Biochemist: The target is a DUF397 domain-containing protein from Actinomadura: MGHRTDYLYLHSAPDLGGEELLVPEQDGCVPLSAPFVTASAVNRSHERDVHLFTDEACAGAPAVVVPRKTKLDAFGPVTVAALRFA

The starting design is a 92-residue minibinder: MIETRPRLIRSEADAERFFAEIRREIARRLRGEPERVREEARRAVREDLAAIREHLRALLRERGSSGIRVEAEIADGELENMSISPRAAGDD

Modelled complex:
Amino acid sequence: MGHRTDYLYLHSAPDLGGEELLVPEQDGCVPLSAPFVTASAVNRSHERDVHLFTDEACAGAPAVVVPRKTKLDAFGPVTVAALRFA
Amino acid sequence: MIETRPRLIRSEADAERFFAEIRREIARRLRGEPERVREEARRAVREDLAAIREHLRALLRERGSSGIRVEAEIADGELENMSISPRAAGDD
Repeated sequence: MGHRTDYLYLHSAPDLGGEELLVPEQDGCVPLSAPFVTASAVNRSHERDVHLFTDEACAGAPAVVVPRKTKLDAFGPVTVAALRFA
Repeated sequence: MIETRPRLIRSEADAERFFAEIRREIARRLRGEPERVREEARRAVREDLAAIREHLRALLRERGSSGIRVEAEIADGELENMSISPRAAGDD
């Protein structure tokens, strides 16, 4: 396999610190197995932004949008229950 | 790969000047390519920057005069990464 799926990296502290949660790029609403408190992130997708939701069904407006190709060094913190690559 | 110099963004005008710099650098790197390739690259970077613009606009509303530190990485005629940092958190 010469290629890997693009990933979202969520971090529990600013500047990609703390605990790390990796989420492979995929379709649809992705509920997390447990809420994850996040304060920085890097979206390695070249095609889709990532919408982070406090709602486990991705309902309503996202709490944070991590643009494609973007590292956000500090935000929130936000307790994420689900996310969607858009 | 080329990294832009880090920029301090205190206004939407600062952001647009930075975005223009990115677009110019990508265009420069694709000089000599067929027009179809250059046009697709212009479209792609505008899409990337549109999402980033909305994020920066929201941050500017929250931070006012504090500013936002940004840095872009450009490779192979496209935006590779944008790093966005609140200035107050990391400004020395």

Where do they meet?

Structural biologist: Nothing here is measured; every structure and every effect on binding is a model's prediction. The binder's third strand pairs with the target backbone, M82 hydrogen-bonding to target K69 and K71, and I84 to target K71 and D73. Binder S85 and P86 continue along target D73 and A74. From the binder's second helix, I52 and H55 rest on target P67, with H55 also reaching target L72. Target K69 forms salt bridges with binder D48 and E78, and a hydrogen bond with the backbone of binder L79.

Biochemist: Is the variant with E78N and I84L predicted to bind worse than the starting design?

Structural biologist: Yes, far worse. Binder position 78 trades its salt bridge to target K69 for a hydrogen bond. Leucine at 84 keeps the backbone pairing and the packing against target T70 and L72. Either the lost charge or the altered branching could be responsible.

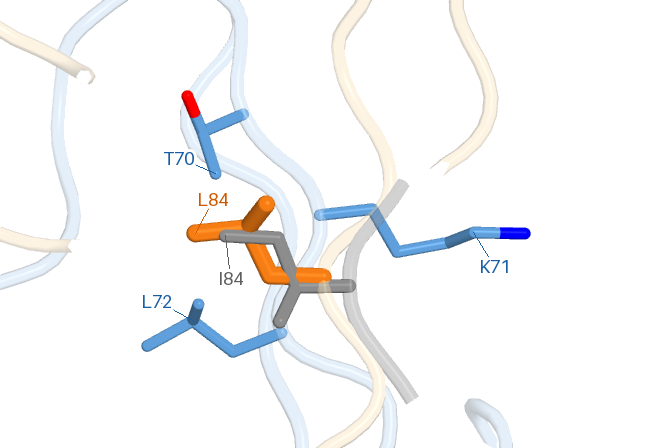
I84L beside target T70, K71 and L72, with the old side chain gray, the new one orange and target residues blue. Here and below, any dashes link polar atoms that lie close in one sampled model; the description keeps to bonds found in a majority of the models.

Biochemist: Gain, loss or no change from M82E with I84T?

Structural biologist: A large predicted loss. Both original residues pair with the target strand, whereas the variant cannot be placed reliably. Backbone pairing may need nonpolar side chains to shelter it, and both replacements are more polar.

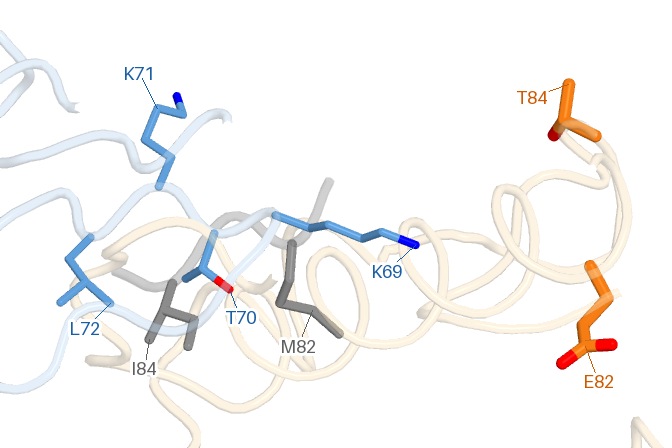
M82E and I84T overlaid on the earlier pose, beside target K69 through L72.

Biochemist: Is E78Q with L79A an upgrade or a downgrade?

Structural biologist: A steep downgrade in the model. These strand residues hold target K69 through a salt bridge and a backbone hydrogen bond, and no convincing complex emerges after the change. Alanine retains its backbone carbonyl, so any harm it does may come from poorer support of the strand.

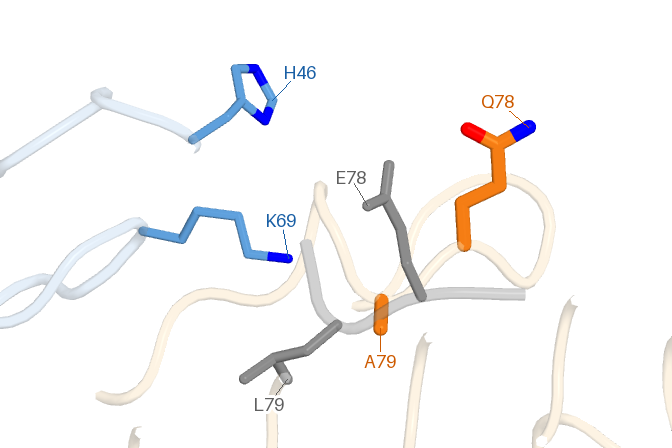
E78Q and L79A with target H46 and K69.

Biochemist: Does L79E with E80D compromise predicted binding?

Structural biologist: Yes, severely. Originally, binder L79 bonds to target K69 and binder E80 only grazes target H46 and K69; the variant's placement is uncertain. Putting a charge in place of leucine may unsettle the strand, as may aspartate, a poor strand former.

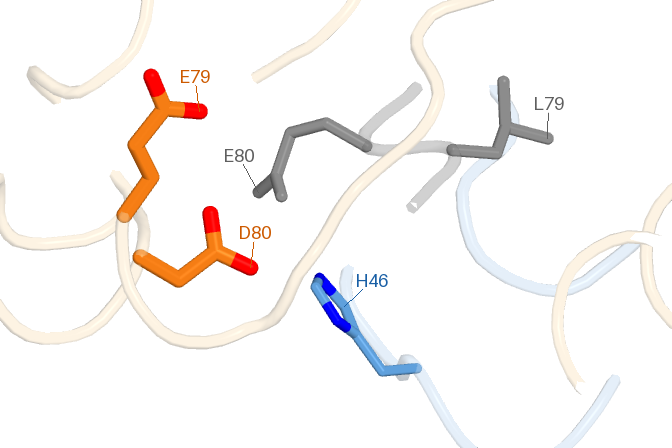
L79E and E80D superimposed on the earlier pose, near target H46.

Biochemist: Is the variant with E62S and G67A expected to bind worse?

Structural biologist: No, better, and it becomes the parent sequence for what follows. Binder position 62 lies in a loop and 67 in the second strand, neither in lasting contact with the target before or after. Elsewhere, binder A51 gains packing against target P67, and binder M82 against target T70. That suggests an indirect adjustment of the fold, from either replacement or both.

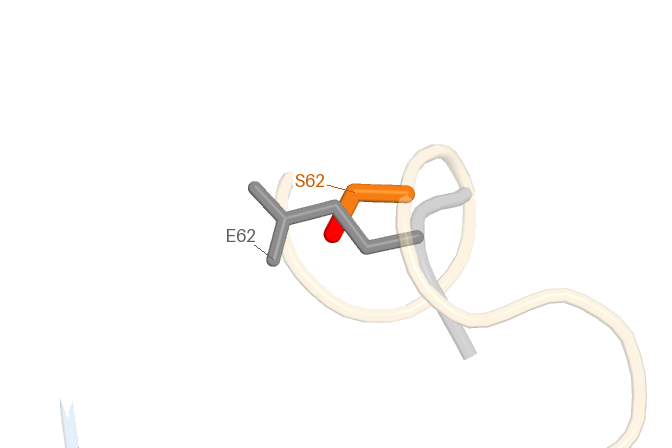
E62S, with no target residue near enough to show.

Biochemist: Gain, loss or no change from E78Y with S83P?

Structural biologist: A heavy computed loss. In the parent sequence, E78 pairs with target K69 and S83 brushes target K71; the variant has no dependable binding geometry. Tyrosine removes a charge, while proline could distort the strand between binder residues 82 and 84, which make the backbone pairing.

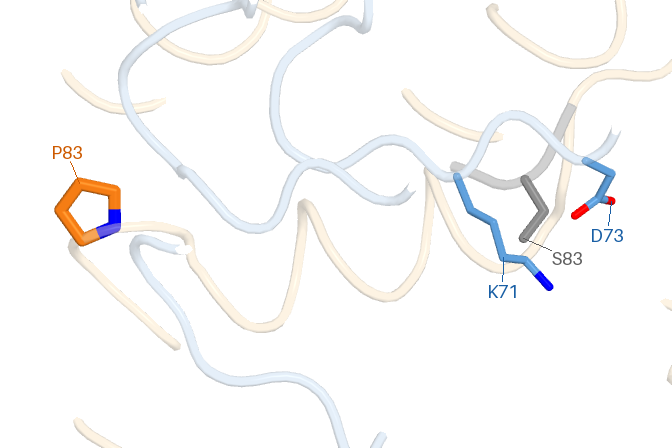
S83P overlaid on the earlier pose, near target K71 and D73.

Biochemist: Is H55Y with E80Q an upgrade or a downgrade?

Structural biologist: A predicted upgrade, and both join the parent sequence. On the binder helix, tyrosine lies against target L72 as histidine does, and glutamine at 80 stays at the fringe of target H46 and K69. The larger ring may cover the nonpolar patch better, but the contacts are unchanged and neither replacement is tried alone.

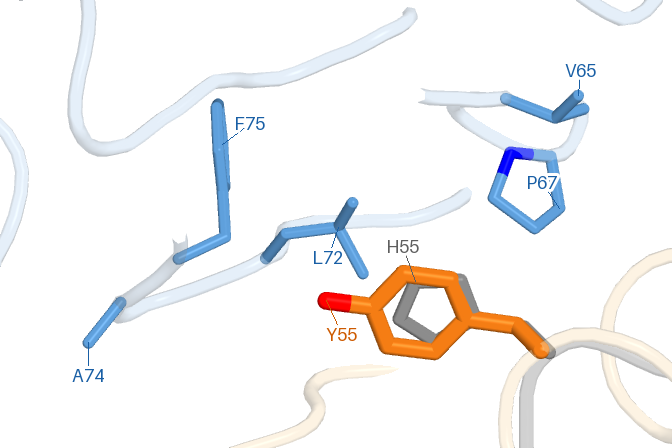
H55Y among target V65, P67, L72, A74 and F75.

Biochemist: Does E47M with L79K compromise binding relative to the parent sequence?

Structural biologist: Yes, badly, by prediction. Binder E47, on the helix, only skims target R68, while binder L79 bonds to target K69. The variant finds no reliable position. A new lysine near target K69, together with one less acid, may suit this basic patch poorly.

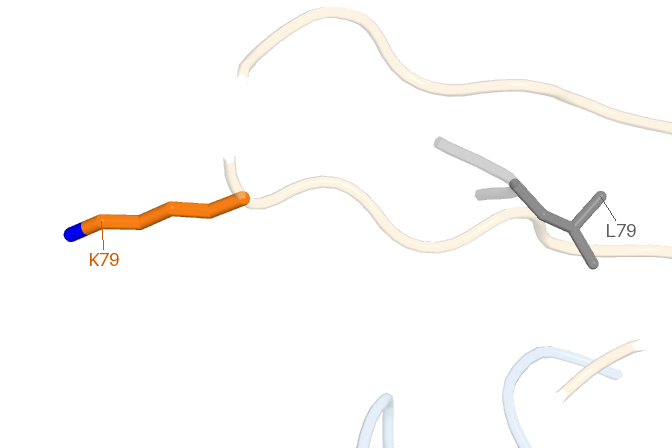
L79K on the earlier pose, with no target residue close enough to draw.

Biochemist: Is the variant with A51R and Q80R modelled as a worse binder?

Structural biologist: Yes, much worse. Binder A51 sits against target P67; arginine instead forms a salt bridge with target D49 and presses on the like-charged target R68. Binder D48 gains a bridge to that arginine, and binder Y55 replaces I52 against target P67. Binder R80 merely grazes target K69. The new bridges perhaps fail to repay the repulsion and disturbed helix packing.

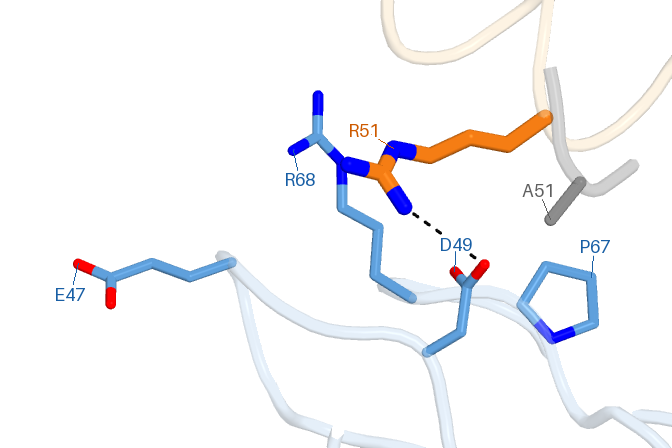
A51R with target E47, D49, P67 and R68.

Biochemist: Gain, loss or no change from D48N with S83G?

Structural biologist: A large loss is predicted. Binder D48 both lies against target K69 and pairs with its charge, while binder S83 hardly reaches target K71. With both replaced, the complex is uncertain. Asparagine cannot form the salt bridge, and glycine may loosen the strand, so either could contribute.

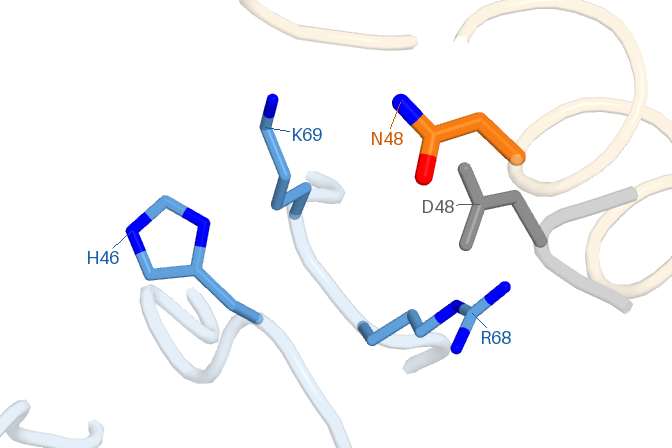
D48N near target H46, R68 and K69.

Biochemist: Is A51K with I84L an upgrade or a downgrade?

Structural biologist: A major computed downgrade. Lysine at binder 51 gives up target P67 for a salt bridge with target D49. Again, binder I52 leaves that proline, binder Y55 meets it, and binder D48 bridges to target R68. The repeated rearrangement suggests that long basic residues fit poorly at 51. Binder L84 keeps isoleucine's contacts, but both variants containing it fare badly, so it remains suspect.

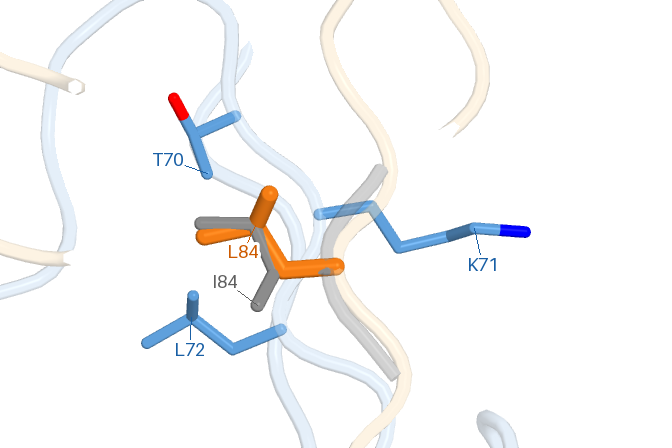
I84L against target T70, K71 and L72.

Biochemist: Does D48E with L79M compromise expected binding?

Structural biologist: Yes, greatly. Glutamate at binder 48 keeps the bridge to target K69, adds one to target R68, and moves its packing from the lysine to the arginine. Binder M79 retains the backbone bond to target K69. The shorter aspartate may position that lysine better, although the contacts hardly explain so large a drop.

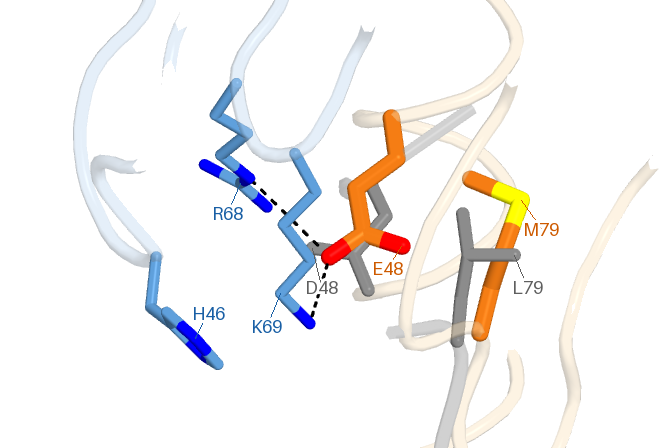
D48E and L79M with target H46, R68 and K69.

Biochemist: Is the variant with S65V and M82F predicted to bind worse than the parent sequence?

Structural biologist: No, better, and both are carried forward. Binder loop position 65 makes no persistent target contact as either residue. Phenylalanine at 82 keeps the backbone bonds to target K69 and K71 but loses methionine's packing on target T70. The contacts don't explain the gain; the ring might steady the strand, or valine the loop.

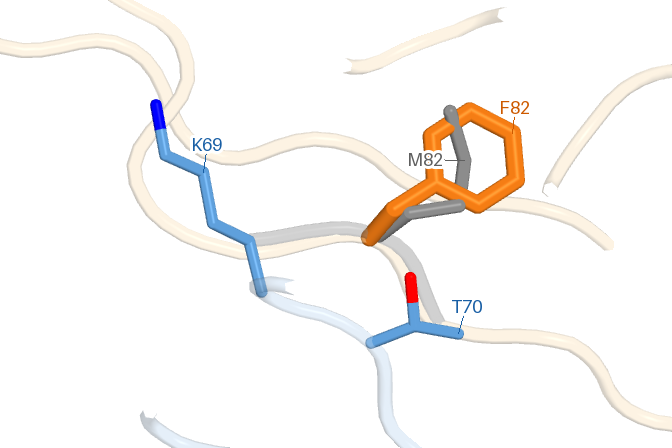
M82F beside target K69 and T70.

Biochemist: Gain, loss or no change from E78N with F82L?

Structural biologist: A predicted loss. The salt bridge from binder 78 to target K69 fades to a glancing contact, while leucine at 82 preserves the backbone pairing. Binder I52 takes over from I84 against target T70, and binder S83 settles on target K71. The cost could lie in this repacking or in the asparagine.

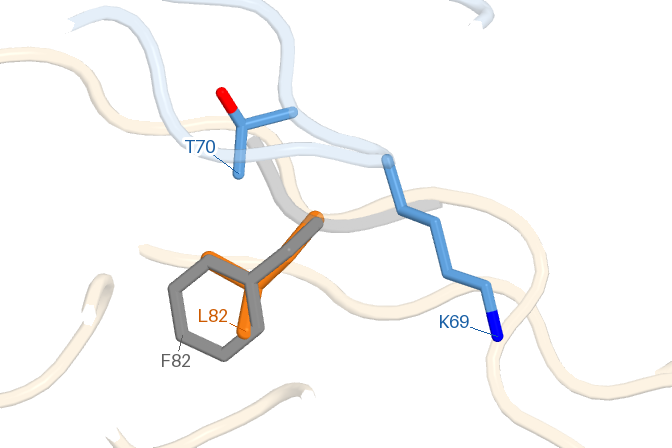
F82L beside target K69 and T70.

Biochemist: Is E47D with S85V an upgrade or a downgrade?

Structural biologist: A downgrade in the model. Either acid at binder 47 scarcely meets target R68. Valine at binder 85 still touches target D73 but loses serine's hydrogen bond to it. A carboxylate generally prefers a hydroxyl neighbor to a nonpolar one, making S85V the likelier cause, though it is not isolated.

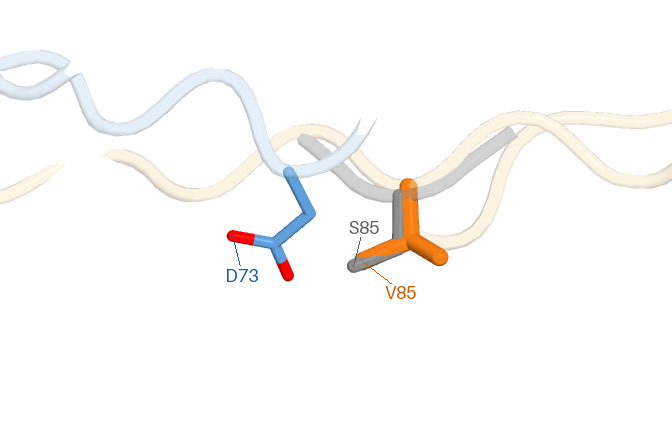
S85V next to target D73.

Biochemist: Does E78A with F82V compromise predicted binding?

Structural biologist: No, it roughly matches the parent sequence, which is retained. Target K69 loses its bridge to binder 78 and its packing with binder L79. Valine, a good strand former, maintains the backbone pairing at 82, and binder S83 gains packing on target K71. The E78 bridge thus seems dispensable here, which cautions against blaming earlier losses on it alone.

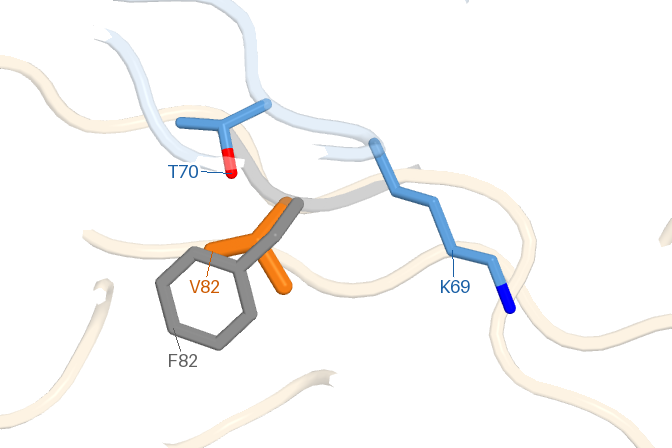
F82V beside target K69 and T70.

Biochemist: Is the variant with A51V and F82G expected to bind worse?

Structural biologist: Yes, by a wide margin. In the parent sequence, A51 meets target P67 and F82 pairs with target K69 and K71; the variant yields no trustworthy arrangement. Valine may crowd the helix contact, and glycine may leave the strand too flexible.

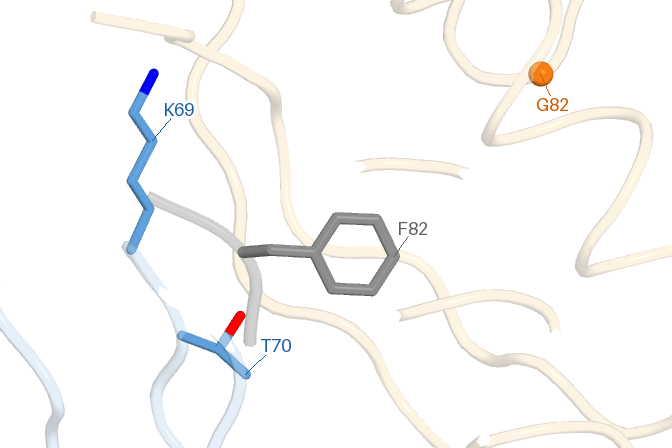
F82G overlaid on the earlier pose, beside target K69 and T70.

Biochemist: Gain, loss or no change from I52S with Y55D?

Structural biologist: A large computed loss. Binder 52 exchanges packing on target P67 for a hydrogen bond to target R68. Binder 55 moves from target L72 to P67, bringing its new negative charge near target D49. Binder D48 also engages target R68, while binder A51 leaves the proline, and target K69 loses its E78 bridge and L79 packing. Without these hydrophobic side chains, the helix apparently slips.

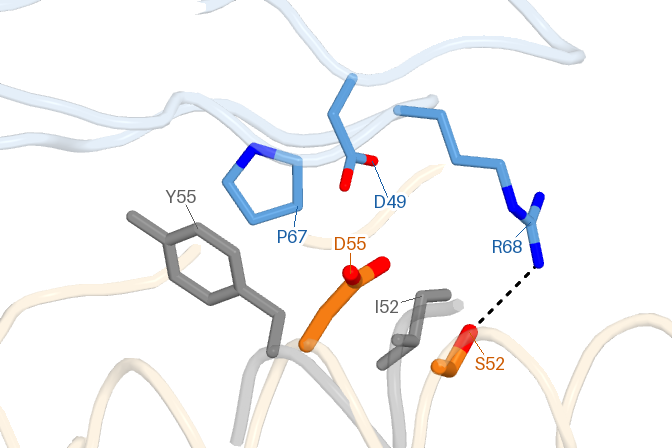
I52S and Y55D near target D49, P67 and R68, with the old binder overlaid on the new pose.

Biochemist: Which design comes out best overall?

Structural biologist: The one carrying H55Y, E62S, S65V, G67A, E80Q and M82F. It has a confidently modelled interface and is predicted to bind far better than the start: MIETRPRLIRSEADAERFFAEIRREIARRLRGEPERVREEARRAVREDLAAIREYLRALLRSRGVSAIRVEAEIADGELQNFSISPRAAGDD

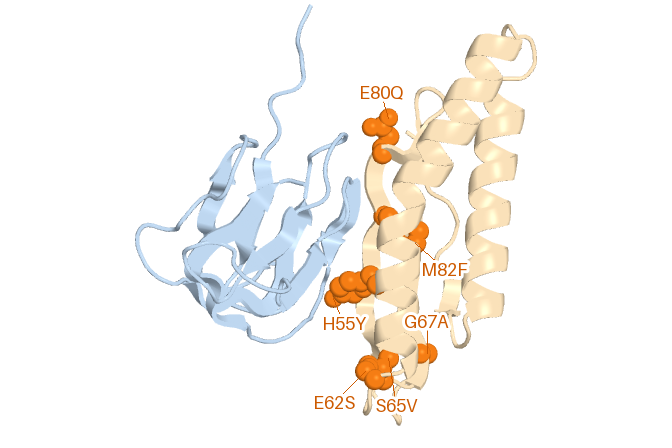
The final complex, with the target pale blue, the binder pale orange and side chains that differ from the start as orange spheres.

Biochemist: What does this target want from a binder?

Structural biologist: The predictions favor a strand that pairs with target K69 through D73, with a helix covering target P67 and L72. On the binder strand, that means leucine at 79, a hydrophobic strand former such as phenylalanine or valine at 82, isoleucine at 84, and serine at 85 to hydrogen-bond with target D73. On the binder helix, they favor aspartate at 48 facing target K69, a small alanine at 51, nonpolar isoleucine at 52 and aromatic tyrosine at 55. The acid at binder 78 appears more negotiable, and positions away from the interface can help too.

Because the replacements come in pairs, these individual preferences are inferences. The predictions argue against glycine or proline within the paired stretch at binder 82 to 84, charges at 79, polar substitutes for the hydrophobic contacts, and longer side chains that gain salt bridges to target D49 or R68 at the expense of existing packing.